Side-chain substitutions in a minibinder against a type-4 uracil-DNA glycosylase

The target is a bacterial type-4 uracil-DNA glycosylase.

Target sequence: MPTRKPPPLATLRRSARACRACDLWRPATQTVFGEGPGDARIVVIGEQAGDKEDLEGRPFVGPAGHLLDVVLEDVGIDRSSAYVTNVVKHFKFELRGKRRLHKRANAAEVAACLQWLDRELARIRPRIVVCLGSLAAKVVLGSGFRLMQRRGEWIERGEGQWAIATVHPAYVLRARIGARGEEEFARFRADLMKLRHPPA

Starting binder sequence: DDDSSYRDPNYVFEDPAPVLLDTIRRNPGMTRKEFRAYLRKARREIREFFPDMSKQALQDLMDEARAVFDEVEAARQ

A model of the two together, with the target as the first chain:
């Protein structure tokens, strides 16, 4: 039986609030669903909601989100015209004292949450999918995708849709505070500059 | 082959402190001049990308970084 077009994003967002497909909903404050126009040409896919996203209920509002905003503005892409989301829509953490330390979702948690990303993509049908980080890239482009070898490459997904993957902005931010910051920032910027001239 | 990975595979940092302090510990050959230049740049980056960090919290982090550098430097002597 052919898959029917999913409900409007507002309906999906409401349904996702009640999602209990994995256990991440229990400690999280809320579901962090994607944000942006339902007819967006560009969908940006990160990996998972972090601490600030969990508290605010919006994707990419923490430090990595700020770095993403700086680069998107610099390369001339209006974030408000894009749809921004994550593969995993609940914050996962471990308590260390009073701090909530962000932990990676495991494979079962990712698999359980993928239903929402699939529905977002099927509803929006963007021309361009931007994958930020290895998890997002593998989910969209295949489990064998080698991000560090293929970042910045346009990959056709069929039906006029193109994907491009790059590192997660948290990786760039970590590098900027570490020893390799200027190099990693320049590469990240160069990858995202390609959004200005997508394939025909 | 290298994926976009963090140093702790079970941990995603959104806090600059562990990265800053770890960088100092992992570079024990850094001279005091190099350290001061590094720390000045790191402070600037943290101000830009961690705007929710209070002025006091940033100062405390800089003080902690100097203390860690002093320990690393002393261990090298």
């Amino acid at each position: 039986m052919p898959t029917r077009k999913p409900p409007p994003l507002a309906t999906l967002r409401r349904s996702a609030r009640a999602c209990r497909a994995c256990d991440l909903w229990r400690p999280a404050t809320q579901t962090v669903f994607g944000e942006g126009p339902g007819d967006a040409r560009i969908v940006v896919i990160g990996e998972q909601a972090g601490d600030k996203e969990d508290l605010e209920g919006r994707p990419f509002v923490g430090p990595a989100g700020h770095l993403l905003d700086v680069v998107l503005e610099d390369v001339g892409i209006d974030r408000s015209s894009a749809y921004v989301t994550n593969v995993v829509k609940h914050f996962k953490f471990e308590l260390r004292g009073k701090r909530r330390l962000h932990k990676r979702a495991n494979a079962a948690e990712v698999a359980a949450c993928l239903q929402w990303l699939d529905r977002e993509l099927a509803r929006i049908r963007p021309r361009i999918v931007v994958c930020l980080g290895s998890l997002a890239a593998k989910v969209v482009l295949g489990s064998g995708f080698r991000l560090m070898q293929r970042r910045g490459e346009w990959i056709e997904r069929g039906e006029g849709q193109w994907a491009i993957a790059t590192v997660h902005p948290a990786y760039v931010l970590r590098a900027r505070i570490g020893a390799r910051g200027e190099e990693e920032f320049a590469r990240f910027r160069a990858d995202l500059m390609k959004l200005r001239h997508p394939p025909a | 082959d290298d994926d976009s990975s963090y140093r702790d595979p079970n941990y995603v940092f959104e806090d600059p402190a562990p990265v800053l302090l770890d960088t100092i510990r992992r570079n024990p050959g850094m001279t005091r001049k190099e350290f001061r230049a590094y720390l000045r740049k790191a402070r600037r980056e943290i101000r830009e990308f961690f705007p929710d960090m209070s002025k006091q919290a940033l100062q405390d982090l800089m003080d902690e970084a100097r203390a860690v550098f002093d320990e690393v430097e002393a261990a090298r002597q």

Every structure and every effect on binding described here is a computational prediction, not a measurement.

The first mutant, Val12Leu in the binder's N-terminal loop, leaves predicted binding about the same. Valine packs against the target's His102 and Arg104 and shares a backbone hydrogen bond with His102, whereas leucine only grazes target Ala170. New contacts from binder Asp3 may offset the loss. The starting design is retained.

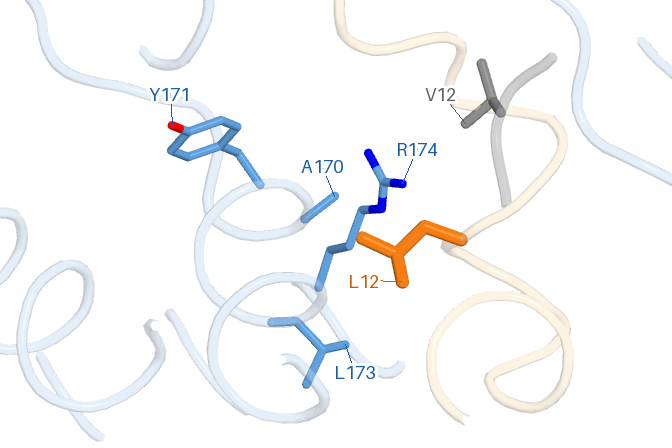
Val12Leu is shown with the old side chain gray, the new one orange, and target Ala170, Tyr171, Leu173 and Arg174 blue. These views use one predicted model apiece and draw its polar contacts as dashes; only those that persist from model to model count as bonds in the text.

Glu45Leu, in the binder's second helix, is predicted to improve binding. Glutamate forms a salt bridge with target Arg176. Leucine gives that up but still lies against the arginine and, as the pose shifts, also reaches target Ile177. Nonpolar packing here seems to be worth more than the charge pair. This mutant becomes the best design so far.

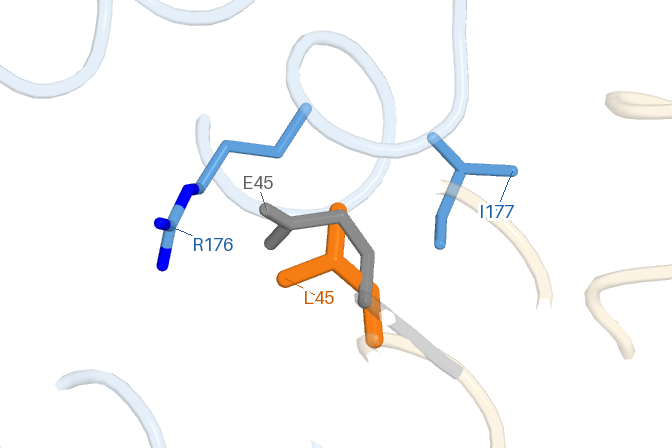
Glu45Leu is shown beside target Arg176 and Ile177.

On this new background, Val12Leu makes no appreciable difference to the modelled interaction and is not kept. Either side chain rests on target His102, so the extra carbon appears to add little.

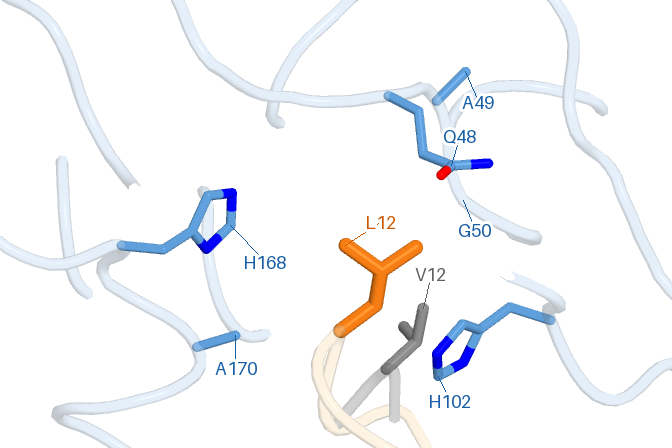
Val12Leu is shown with target Gln48, His102, His168 and Ala170.

With Glu14Phe in the same loop, predicted binding holds steady. Glutamate's hydrogen bond to the backbone of target Asp51 gives way to packing against target Leu173, Arg174 and Ile177. Binder Phe13 already uses that patch and loses its contact with Arg174, so the two rings may be competing. The substitution is set aside.

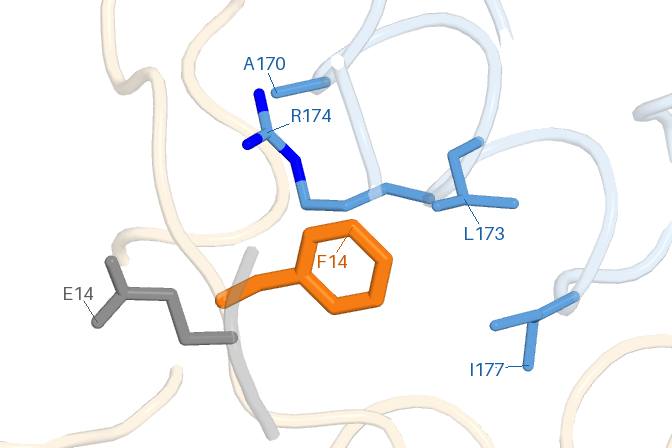
Glu14Phe is shown near target Ala170, Leu173, Arg174 and Ile177.

Phe49Ile, in the second helix, makes the modelled interaction much weaker. The ring spans target His66, Leu67 and Leu173, while isoleucine reaches only Leu173 and the binder shifts. A shorter, branched side chain apparently cannot cover this surface, even though it is hydrophobic. Phe49 stays.

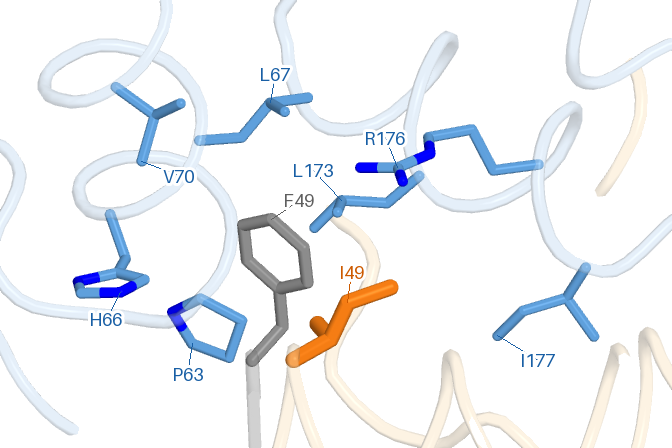
Phe49Ile is shown among target residues including His66, Leu67, Val70 and Leu173.

Near the binder's N-terminus, Asp2Gln is predicted to be neutral and is not adopted. Aspartate only brushes target Arg146 and Met148, and glutamine makes no lasting contact, so little seems to be at stake.

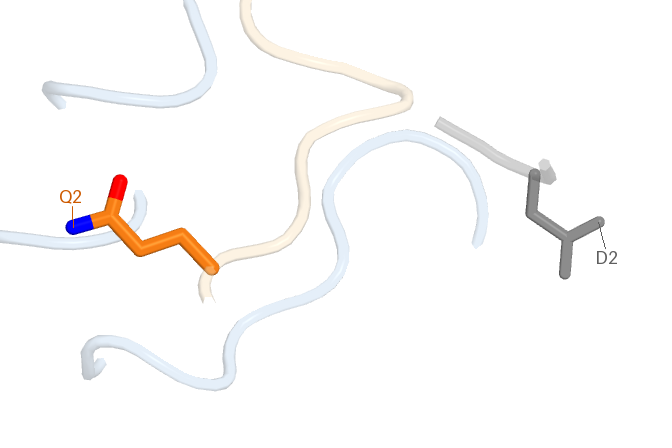
Asp2Gln is shown with no target residue close enough to draw.

Glu48Gly, in the second helix, is predicted to impair binding severely. Glutamate has only glancing contact with target His66 and Val70, too little for its loss to explain the result. Glycine favors helices poorly and may loosen the segment carrying binder Leu45 and Phe49. Consistent with this, the pose shifts and Leu45 leaves target Ile177. Glu48 is retained.

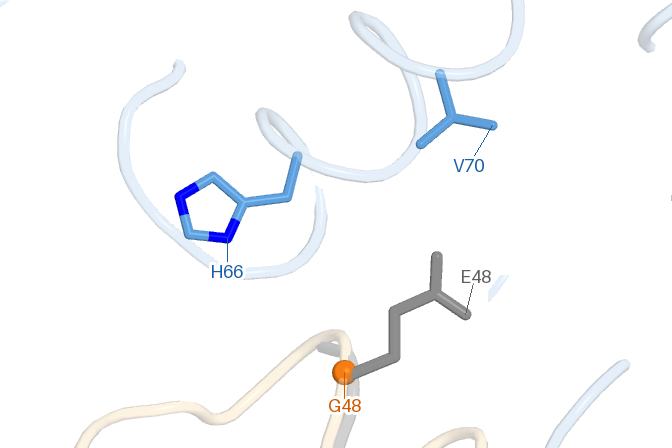
Glu48Gly is shown beside target His66 and Val70.

When the loop substitutions Tyr6Gln, Arg7Tyr, Asp15Leu and Asn27Thr are combined, the modelled interaction gets weaker, and none is kept. Tyr7 gains packing against target Glu47, Arg104 and His168, but position 15 trades its salt bridge with target Arg99 for contact with Arg174. Binder positions 6 and 27 are marginal before and after. The lost salt bridge is a plausible cost, though the effects cannot be separated.

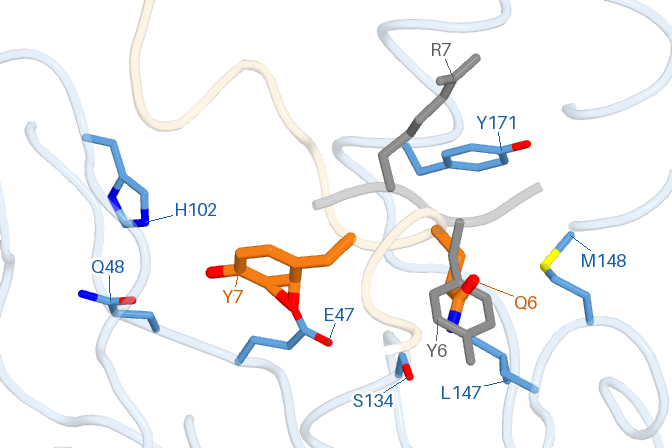
Arg7Tyr and Tyr6Gln are shown with target residues including Glu47, Gln48, His102 and Tyr171.

Phe49Gly brings a large drop in predicted binding and is rejected. The ring's packing against target His66, Leu67 and Leu173 dwindles to faint contacts, and the binder moves. Glycine may also unsettle the helix, but the similar result with isoleucine points to the missing ring.

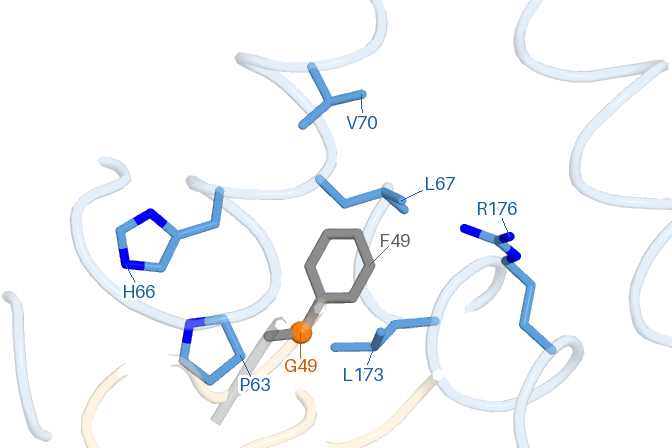
Phe49Gly is shown with target Pro63, His66, Leu67 and Leu173.

Together, Pro9Val, Asn10Tyr, Glu14Leu and Leu45Phe weaken the modelled interaction greatly. Each new residue finds a target partner: Val9 meets Tyr171 and Arg174, Tyr10 hydrogen-bonds to Glu47, Leu14 meets His102, and Phe45 adds Leu173. However, the hydrogen bond to target Asp51 disappears, binder Lys41 loses its salt bridge with target Glu182, and binder Phe50 leaves Leu173. The new contacts may displace more useful ones, and the set is discarded.

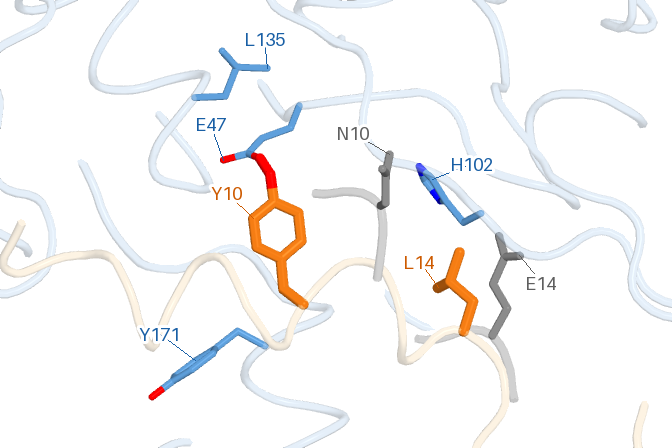
Asn10Tyr and Glu14Leu are shown near target Glu47, His102, Leu135 and Tyr171.

A mutant carrying Arg7Tyr, Pro9Asp, Asp15Glu and Val19Tyr is predicted to impair binding. Tyr7 hydrogen-bonds to target Glu47 and Gln48, and Tyr19, in the first helix, adds target Gly178. Against that, position 9 loses most of its contact with target Arg104, and the salt bridges to target Arg99 and Glu182 both go. These losses may outweigh the gains, but no single substitution can be blamed. None is carried forward.

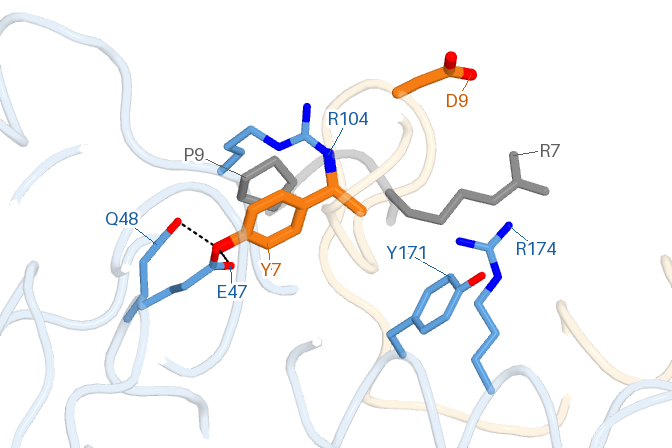
Arg7Tyr and Pro9Asp are shown with target Glu47, Gln48, Arg104, Tyr171 and Arg174.

Thr23Lys, in the first helix, leaves the modelled interaction essentially unchanged. Threonine lies against target Gly178 and Ala179, and lysine keeps only Gly178, which suggests some tolerance at this position. Thr23 remains.

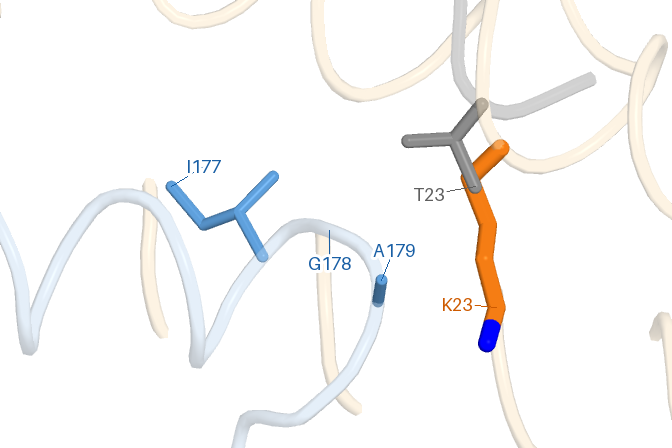
Thr23Lys is shown beside target Ile177, Gly178 and Ala179.

Combining Tyr11Gln, Glu14His, Thr23Gln and Phe50Val is predicted to impair binding sharply, and the set is dropped. The original residues touch the target at Arg174, Asp51, Gly178 and Ala179, with Phe50 covering Pro63 and Leu173. The mutant cannot be placed reliably on the target, so there are no new contacts to explain the result.

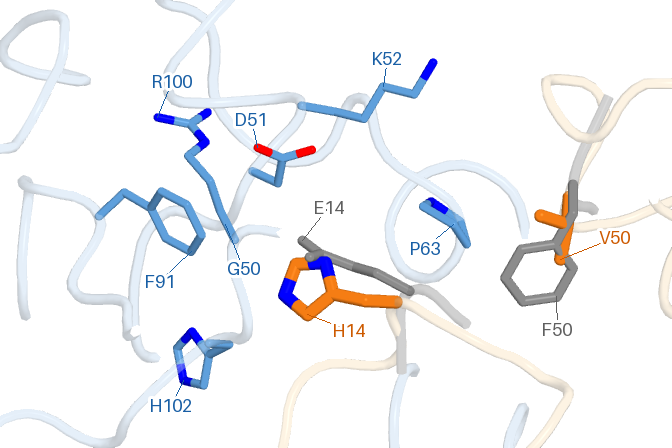
Glu14His and Phe50Val are shown with target residues including Asp51, Lys52, Pro63 and His102.

With Phe13Asp in the N-terminal loop, the modelled interaction gets stronger. Phenylalanine sits on target Leu173, Arg174 and Ile177. In a shifted pose, aspartate instead forms a salt bridge with target Arg99, packs against Leu101 and His102, and hydrogen-bonds to the His102 backbone. Binder Tyr6 and Asp8 also gain backbone hydrogen bonds with target Arg174. These polar contacts seem to more than repay the lost ring, and Asp13 joins Leu45 in the best design so far.

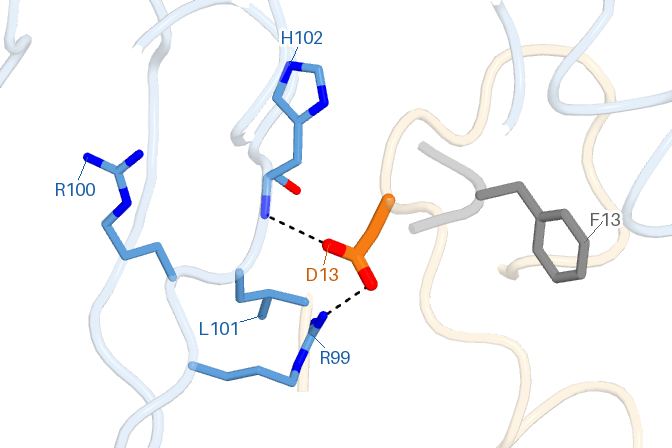
Phe13Asp is shown beside target Arg99, Arg100, Leu101 and His102.

Tyr38Leu, in the second helix, causes a large loss of predicted binding. Tyrosine hydrogen-bonds to the backbone of target Ile177, whereas leucine has no polar group to offer and hardly reaches that residue. The bond probably helps anchor the helix, and Tyr38 is kept.

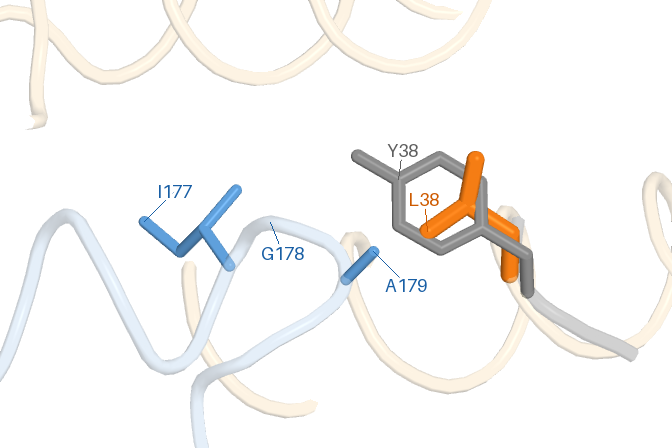
Tyr38Leu is shown near target Ile177, Gly178 and Ala179.

Glu48Ser is predicted to impair binding and is not adopted. A faint contact with target His66 vanishes, and binder Phe50 loses target Ile177. Serine, like glycine, favors helices less than glutamate does, so both variants suggest that this position supports the binder's own shape.

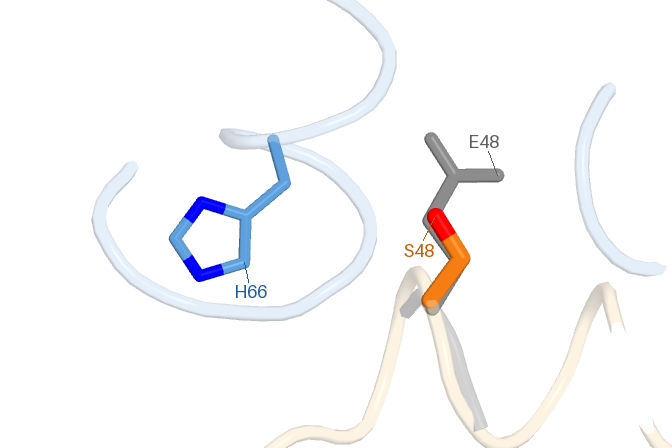
Glu48Ser is shown beside target His66.

Introduced together, Asp3Pro, Val12Leu, Glu14Phe and Lys33Glu make the modelled interaction stronger, giving a new best design so far. Pro3 packs against target Met148 and Tyr171, where aspartate had no stable contact. Leu12 keeps target His102 and exchanges Lys103 and Arg104 for His168 and Ala170. Position 14 moves from target Pro63 and Ala64 to Leu173, Arg174 and Ile177, while position 33 stays off the interface. Val12Leu and Glu14Phe are each neutral on earlier backgrounds. Phe14 may help now that Phe13 no longer competes for its patch, but no mutant isolates that effect.

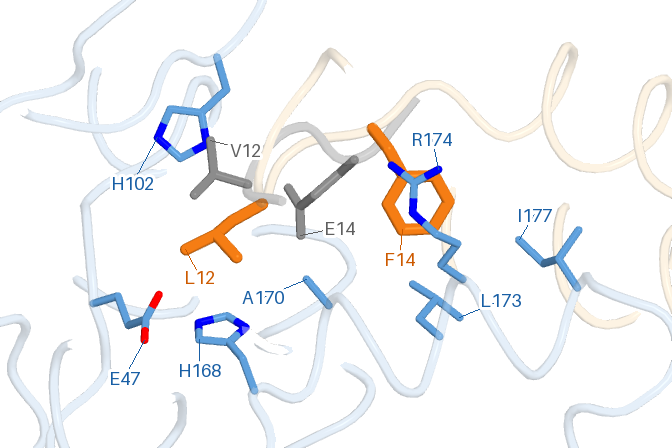
Val12Leu and Glu14Phe are shown with target His102, His168, Ala170, Leu173, Arg174 and Ile177.

The combination of Tyr6Trp, Asp13Thr, Tyr38Trp and Asp52Gln is predicted to impair binding greatly and is rejected. Position 6 loses target Tyr171, position 13 loses the hydrogen bond it now makes to the backbone of target Asp51, and binder position 52 loses its salt bridge with target Lys52. Trp38 preserves the hydrogen bond to target Ile177 but not the packing on Ala179. Several losses probably add up.

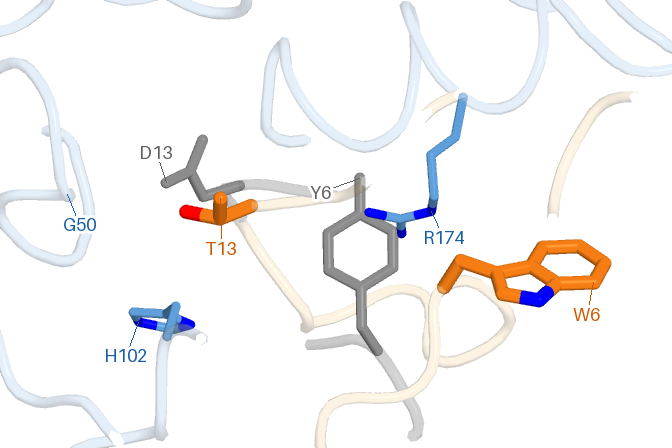
Tyr6Trp and Asp13Thr are shown near target Gly50, His102 and Arg174.

The best design overall carries Asp3Pro, Val12Leu, Phe13Asp, Glu14Phe, Lys33Glu and Glu45Leu. Its predicted binding is far better than that of the starting design, and its interface is modelled with confidence.

Final binder sequence: DDPSSYRDPNYLDFDPAPVLLDTIRRNPGMTREEFRAYLRKARRLIREFFPDMSKQALQDLMDEARAVFDEVEAARQ

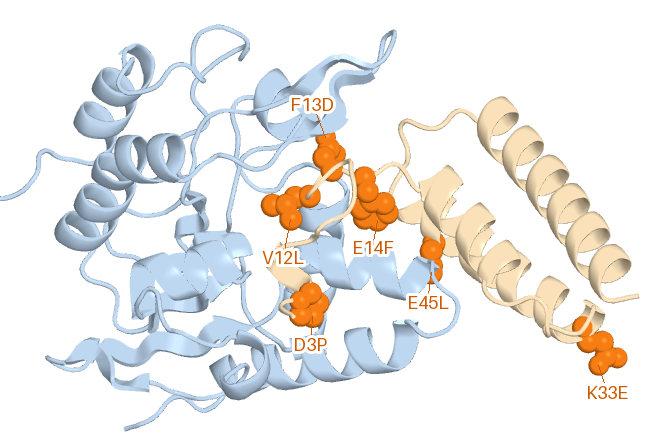
The whole final complex is shown with the target pale blue, the binder pale orange and the side chains that differ from the start as orange spheres.

The predictions favor a binder that covers the target's surface around Leu173 and Ile177 with nonpolar side chains. Binder position 49 is best served by an aromatic ring, which spans target His66, Leu67, Val70 and Leu173. Binder Phe14, Val19 and Phe50 extend this cover, and leucine is preferred to glutamate at position 45, against target Arg176.

Around that core, the predictions favor well-placed polar groups: a long hydrogen-bond donor at binder position 38 for the backbone of target Ile177, and aspartate over phenylalanine at position 13, near target His102. Binder Asp15, Lys41 and Asp52 pair with target Arg99, Glu182 and Lys52, respectively, and look worth keeping, although none is substituted alone. The N-terminal loop also reaches target Tyr171 through Pro3 and Tyr6, but it rearranges readily, so a substitution there should be judged together with its neighbors.

The predictions argue against shrinking binder Phe49, removing the donor at position 38, placing poor helix formers at position 48, and adding loop contacts at the expense of established packing and salt bridges.